User: A loop proline, with two more prolines just along the chain, marks the site on my target, large ribosomal subunit protein uL11 from Leptospira interrogans serovar Copenhageni.

Target: MAAKKVVKQIKLQVEAGKANPAPPVGPALGQAGLNIMEFCKQFNERSKAQIGLKLPVVITVFSDRSFTFITKSPPAALLVKKAIGLETGSATPHTHKVGKITRKQLEEIAKTKMEDLNANDIDAAVNIIAGTCRSMGVTVEA

Starting 63-residue minibinder: DAERFLKKFERYEGPIDKMEFEDYDIREYIVTDRKEGKRYTLFIWLDKKGRIIKTPAYPGPLQ

Here is the predicted structure of the unmutated complex.
């Protein structure tokens, strides 16, 4: 028990409730010697409440080929896209703007990210989300 | 038919596990490769009528 050591971590983005042995999950876990089906079933069970979101997952692999995993809040870009109905960002965000988001929408997204990160500073979280908006060509309105 | 596809391998065992989705199922088998005689896990995607709907294969490592 106390003798097992962390061998590596695998970082993936997996659709909630839809993990299956197809890439990227199957090859990543198979190469690490993990039980692919077991991960998919556990992830799908834990993520059922979040269906419709693509979740960052960090899988910790141990020396006995066991694993644990955590899920993180969705990437900020994904939450922005859902809030304003945008499917793609701009390839040239400083010259071609693709949408607009309000401060109120940013605050809602920031609260989602804060809960996952246990952060207490809403203004800092909002600033991070606003930066992501600018990177994807989304204009922030007051 | 999953059994017709599985007969292409030297041997197969299973299904040893499955996942069910609204529109399809995934079954897990252990297969033995004809070329090298190595054992692999094989995943087969089946519709609700039992027809294979995508190319099987994401072998996980066997011991």
């Amino acid at each position: 028990m106390a003798a097992k050591k962390v061998v590596k971590q695998i970082k993936l983005q997996v659709e909630a409730g839809k993990a299956n042995p197809a890439p990227p999950v199957g090859p990543a876990l198979g190469q690490a010697g993990l039980n692919i089906m077991e991960f998919c079933k556990q992830f799908n069970e834990r993520s059922k409440a979040q269906i419709g979101l693509k979740l960052p997952v960090v899988i910790t692999v141990f020396s006995d080929r066991s694993f644990t995993f955590i899920t993180k809040s969705p990437p900020a870009a994904l939450l922005v896209k859902k809030a304003i109905g945008l499917e793609t960002g701009s390839a040239t965000p400083h010259t071609h703007k693709v949408g607009k988001i309000t401060r109120k929408q940013l605050e809602e997204i920031a609260k989602t990210k804060m809960e996952d990160l246990n952060a207490n500073d809403i203004d800092a979280a909002v600033n991070i989300i606003a930066g992501t908006c600018r990177s994807m060509g989304v204009t922030v309105e007051a | 038919d999953a059994e017709r596809f599985l007969k292409k391998f030297e041997r197969y065992e299973g299904p040893i596990d499955k996942m069910e989705f609204e529109d399809y199922d995934i079954r897990e088998y252990i297969v033995t490769d004809r070329k090298e005689g190595k054992r692999y896990t094989l995943f087969i995607w089946l519709d609700k009528k039992g027809r294979i709907i995508k190319t099987p294969a994401y072998p996980g490592p066997l011991q």

How do they meet?

Expert: The binder's strands lie against target P21 and A22 in that loop, and against the target helix carrying I36, M37 and K41. All structures and binding effects here are computed from models, not measured.

User: Binder D17, in strand 1, touches target M37 and forms a salt bridge with target K41. How does the substitution D17F affect the favourability of binding?

Expert: It is predicted to fall sharply, and the binder cannot be placed reliably. Phenylalanine cannot pair with lysine's positive charge, which is a likely cause. D17 stays.

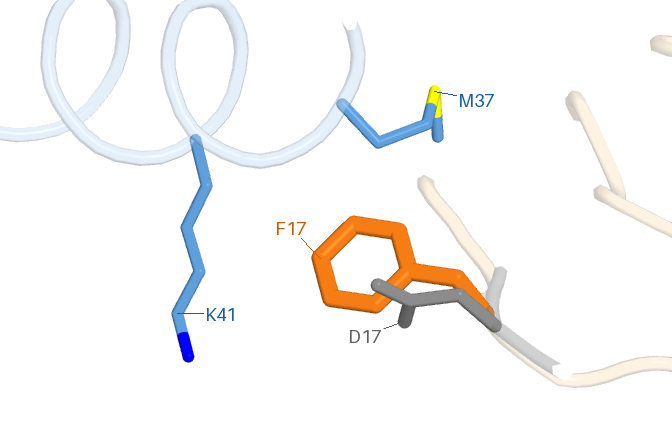
D17F beside target M37 and K41, with the old side chain gray, the new one orange and target residues blue. Dashes in these pictures mark polar contacts in a single prediction; the text goes by what most predictions agree on, which may be fewer bonds.

User: Binder P56, in strand 4, has no stable target contact. If the design acquires P56Y, which way does binding move?

Expert: Upward, by a large predicted margin. Tyrosine rests on target A22 and P23, plausibly because aromatic rings stack well on proline. Binder W45 also gains target N20 and binder L62 gains target I36, while binder Q63 loses its hydrogen bond to target R65. This variant becomes the best design so far.

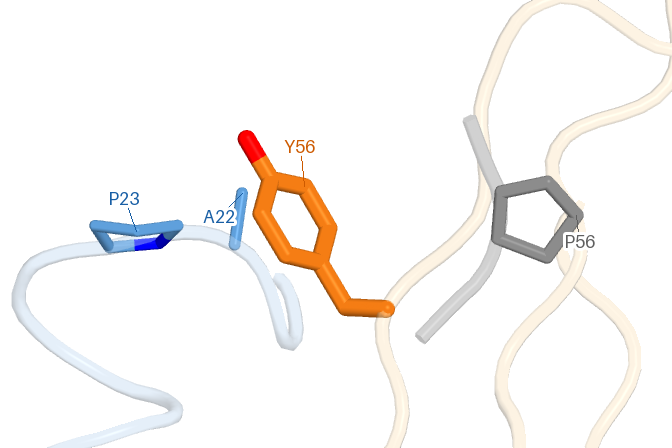
P56Y near target A22 and P23, with the old binder overlaid on the new pose.

User: Binder I26 touches target P21, binder W45 covers target N20, P21 and A22, and binder L62 meets target G33 and I36. Any penalty from I26V, W45F and L62P together?

Expert: None; the prediction is a bonus, and all three carry forward. In the binder's strands, V26 and F45 keep the same partners, while loop residue P62 lets go. Binder F21 now touches target N20, and binder Y24 hydrogen-bonds to it. That may help, but no single substitution can take the credit.

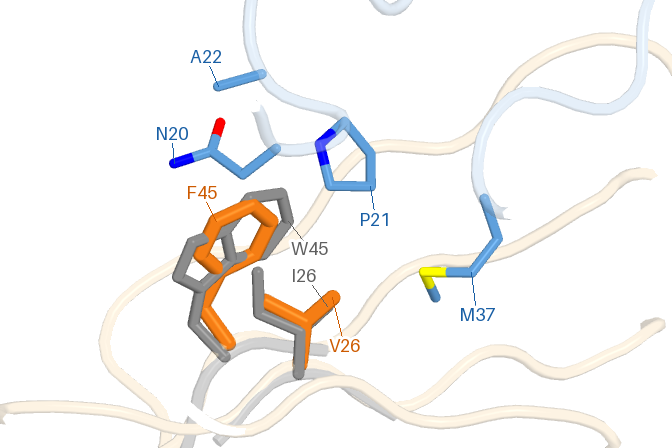
W45F and I26V with target N20, P21, A22 and M37.

User: Binder T41, in strand 3, makes no lasting contact. What would you anticipate from T41A?

Expert: A decline in predicted binding, so T41 stays. Alanine is also off the interface, and small gains elsewhere don't explain the drop. Threonine favours strands and may support the sheet.

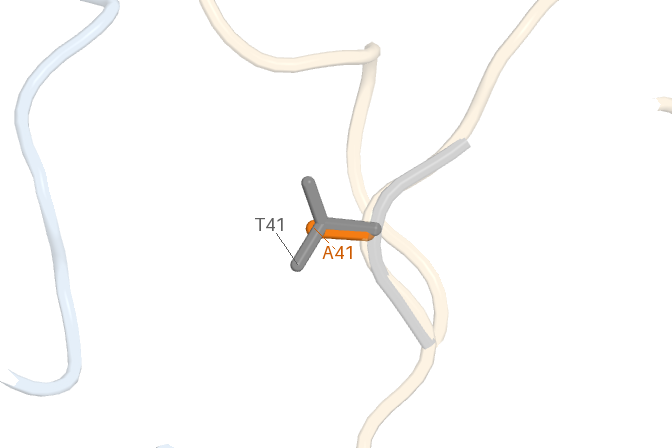
T41A, with no target residue near enough to draw.

User: Binder Y56 lies on target A22 and P23, while binder loop residues E22 and R34 have no steady partners. Would swapping in E22P, R34K and Y56E be an upgrade?

Expert: No, more of a wash in the model, and none is kept. Binder E56 holds target A22 but loses P23, while binder M19 gains target N20 and P21. Gains and losses may cancel.

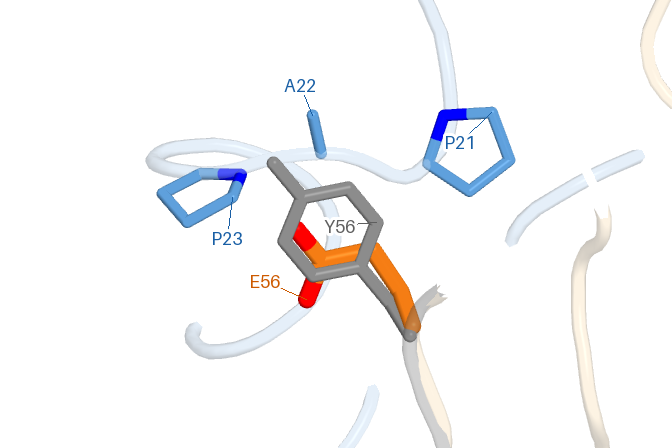
Y56E with target P21, A22 and P23.

User: Will D17E, replacing the aspartate against target M37 and K41, let the binder engage more strongly?

Expert: No, it is expected to bind about as strongly. Glutamate preserves the packing and the salt bridge, suggesting that charge matters more than length here. D17 remains.

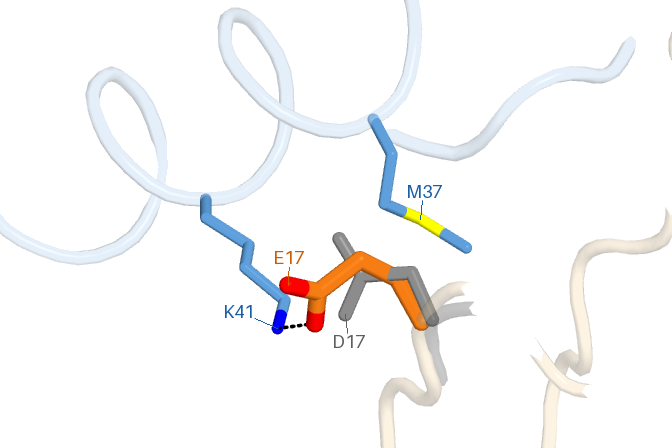
D17E beside target M37 and K41.

User: Binder Y58, in strand 4, hydrogen-bonds to the backbone of target P21 and touches target G26, P27 and I36. What does Y58E do to the favourability of binding?

Expert: It goes down in the prediction, so Y58 stays. Glutamate keeps only target I36, and binder Y56 shifts from target A22 toward G26 and P27. A charged group probably suits this nonpolar patch poorly.

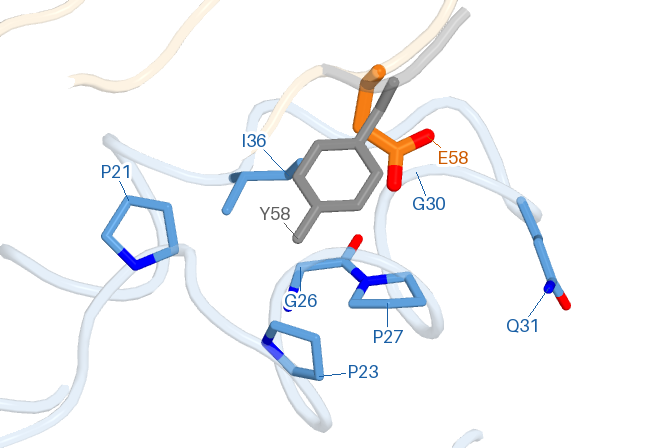
Y58E among target residues including P21, G26, P27 and I36.

User: Binder P61 is a loop residue without a regular target partner. Where would P61E move binding?

Expert: Probably nowhere; computed binding stays flat. A backbone hydrogen bond to target R65 appears without evident benefit, and P61 is retained.

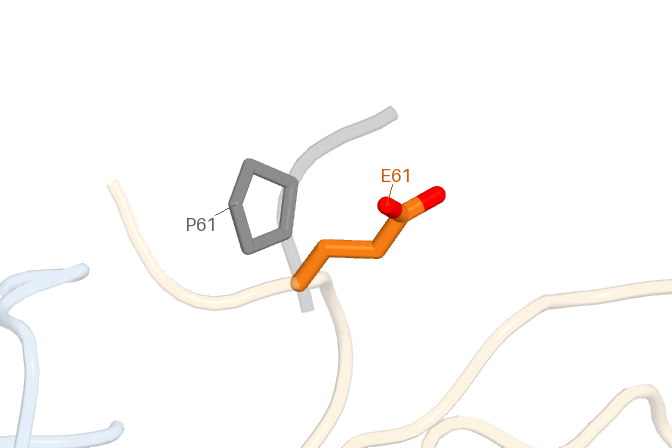
P61E, with the old binder overlaid on the new pose and no target residue close enough to show.

User: Binder K18, in strand 1, makes a backbone hydrogen bond to target K41. Any penalty from K18S?

Expert: Yes, a predicted penalty, so the lysine stays. Serine keeps that bond, leaving the loss unexplained by contacts.

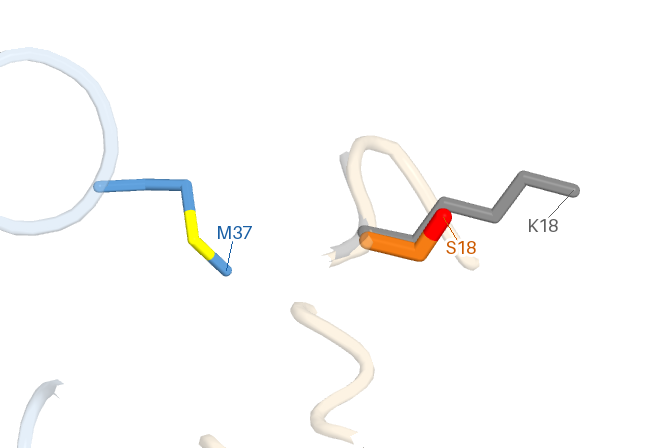
K18S near target M37.

User: Besides that bond from binder K18, binder F43 touches target P21, I36 and M37, and binder F45 touches target N20, P21 and A22. What would you anticipate from K18E, F43L and F45Y?

Expert: A steep decline in modelled binding, and none is kept. The backbone bond survives and binder Y45 hydrogen-bonds to target N20 and the A22 backbone. However, binder L43 loses target I36, and binder Y58 loses its bond to target P21. New polar contacts may not repay lost packing, though the three effects cannot be separated.

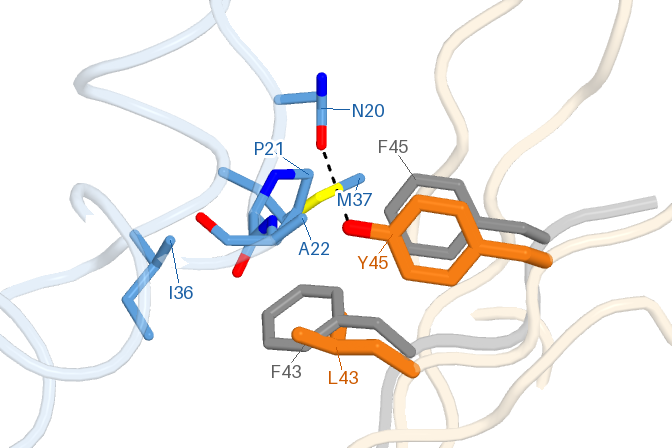
F45Y and F43L with target N20, P21, A22, I36 and M37.

User: Binder K54, in strand 4, just grazes target A22, and binder G37 and I44, in strand 3, have no firm contacts. Would G37N, I44L and K54R be an upgrade?

Expert: No, probably a downgrade, though the prediction is uncertain. None of the new residues steadily engages the target, and the contacts offer no clear cause. The best design so far stands.

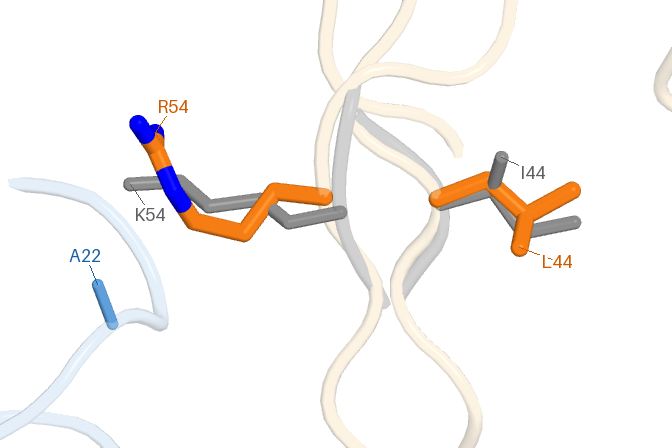
K54R and I44L with target A22.

User: Will Y58R, replacing the tyrosine against target P21, G26, P27 and I36, strengthen engagement?

Expert: No, weaker binding is predicted, so Y58 remains. Arginine touches target G30 and I36 but loses the backbone bond, and binder Y56 leaves target A22 and P23 for G26 and P27. With both charges faring worse, the site seems to prefer tyrosine's ring and hydroxyl.

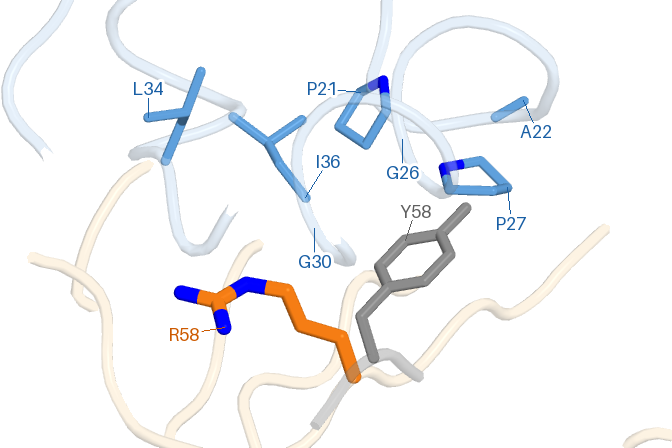
Y58R among target residues including P21, G26, P27, G30 and I36.

User: Binder V31, in strand 2, sits off the interface. How does V31F affect the favourability of binding?

Expert: It drops in the model, and V31 stays. Phenylalanine finds no target partner either, so contacts don't explain this; its bulk might disturb the binder's fold.

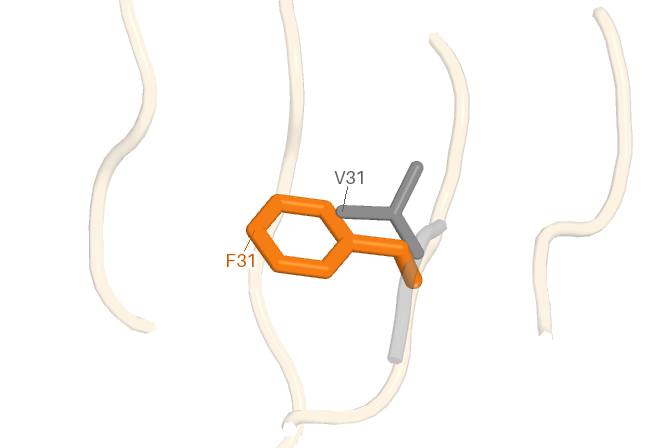
V31F, with no target residue within drawing range.

User: Binder D17 meets target M37 and K41, binder K54 brushes target A22, and binder Y56 covers target A22 and P23. Which way would D17F, K54F and Y56F move binding?

Expert: Far downward, by prediction, with no dependable pose, so none carries forward. D17F alone does likewise in the starting design, so this variant says little about the other two.

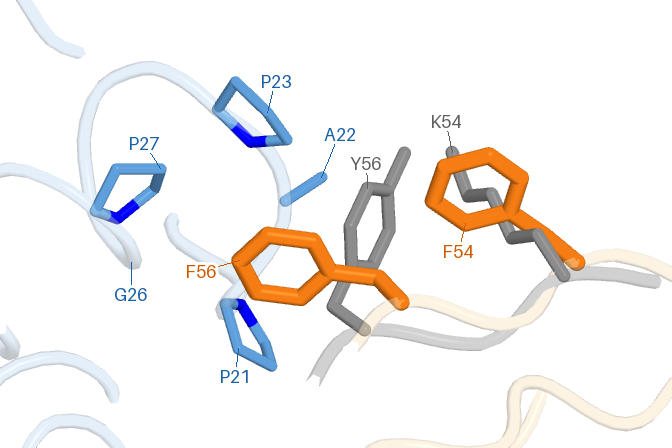
Y56F and K54F with target P21, A22, P23, G26 and P27.

User: Any penalty from Y56L, replacing that ring on target A22 and P23?

Expert: Probably, the prediction suggests, so Y56 stays. Leucine reaches only target A22. Losing target P23 may cost something, although the variant containing Y56E loses it too and holds level, perhaps through compensation elsewhere.

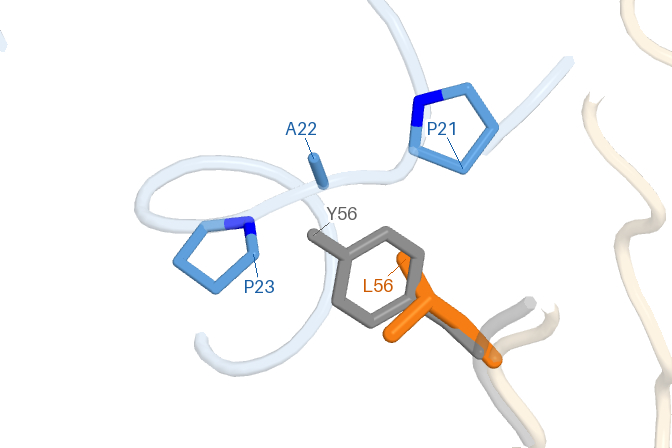
Y56L beside target P21, A22 and P23.

User: Binder V26, in strand 2, touches target P21. What would you anticipate from V26I?

Expert: An improvement in predicted binding, and it is kept. The restored isoleucine still touches target P21, while binder F45 loses target A22. The contacts don't explain the gain, but the extra carbon may fit more snugly. The earlier triple substitution's benefit therefore probably comes from W45F, L62P or both.

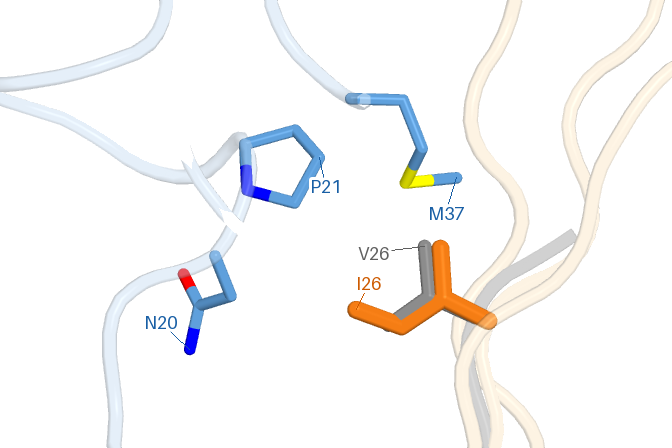
V26I with target N20, P21 and M37.

User: Which design is best overall?

Expert: That variant, which differs from the start by P56Y, W45F and L62P. It has a confidently modelled interface and is predicted to bind far better than the start.

Its sequence: DAERFLKKFERYEGPIDKMEFEDYDIREYIVTDRKEGKRYTLFIFLDKKGRIIKTYAYPGPPQ

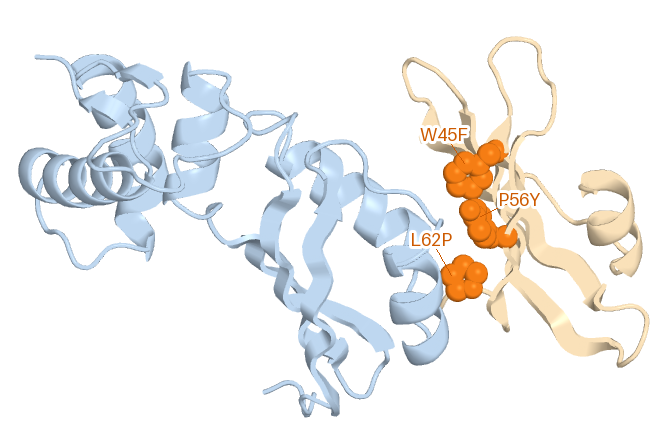
The whole final complex, target pale blue and binder pale orange, with side chains that differ from the start as orange spheres.

User: So what does this target want from a binder?

Expert: The predictions favour an acid at binder position 17 to pair with target K41, next to a broad nonpolar surface. There, binder M19 and F43 cover target M37, and isoleucine at binder position 26 suits target P21 better than valine. Binder F21, Y24 and F45 surround target N20, though none is tested alone. Tyrosine is favoured at binder position 58, for its packing and its bond to the target backbone, and less strictly at 56, against target A22 and P23.

The predictions argue against phenylalanine at binder position 17, proline at 56, a charge at 58, and the combination of K18E, F43L and F45Y. They also favour keeping binder K18, V31 and T41, even though those side chains make no steady contact with the target.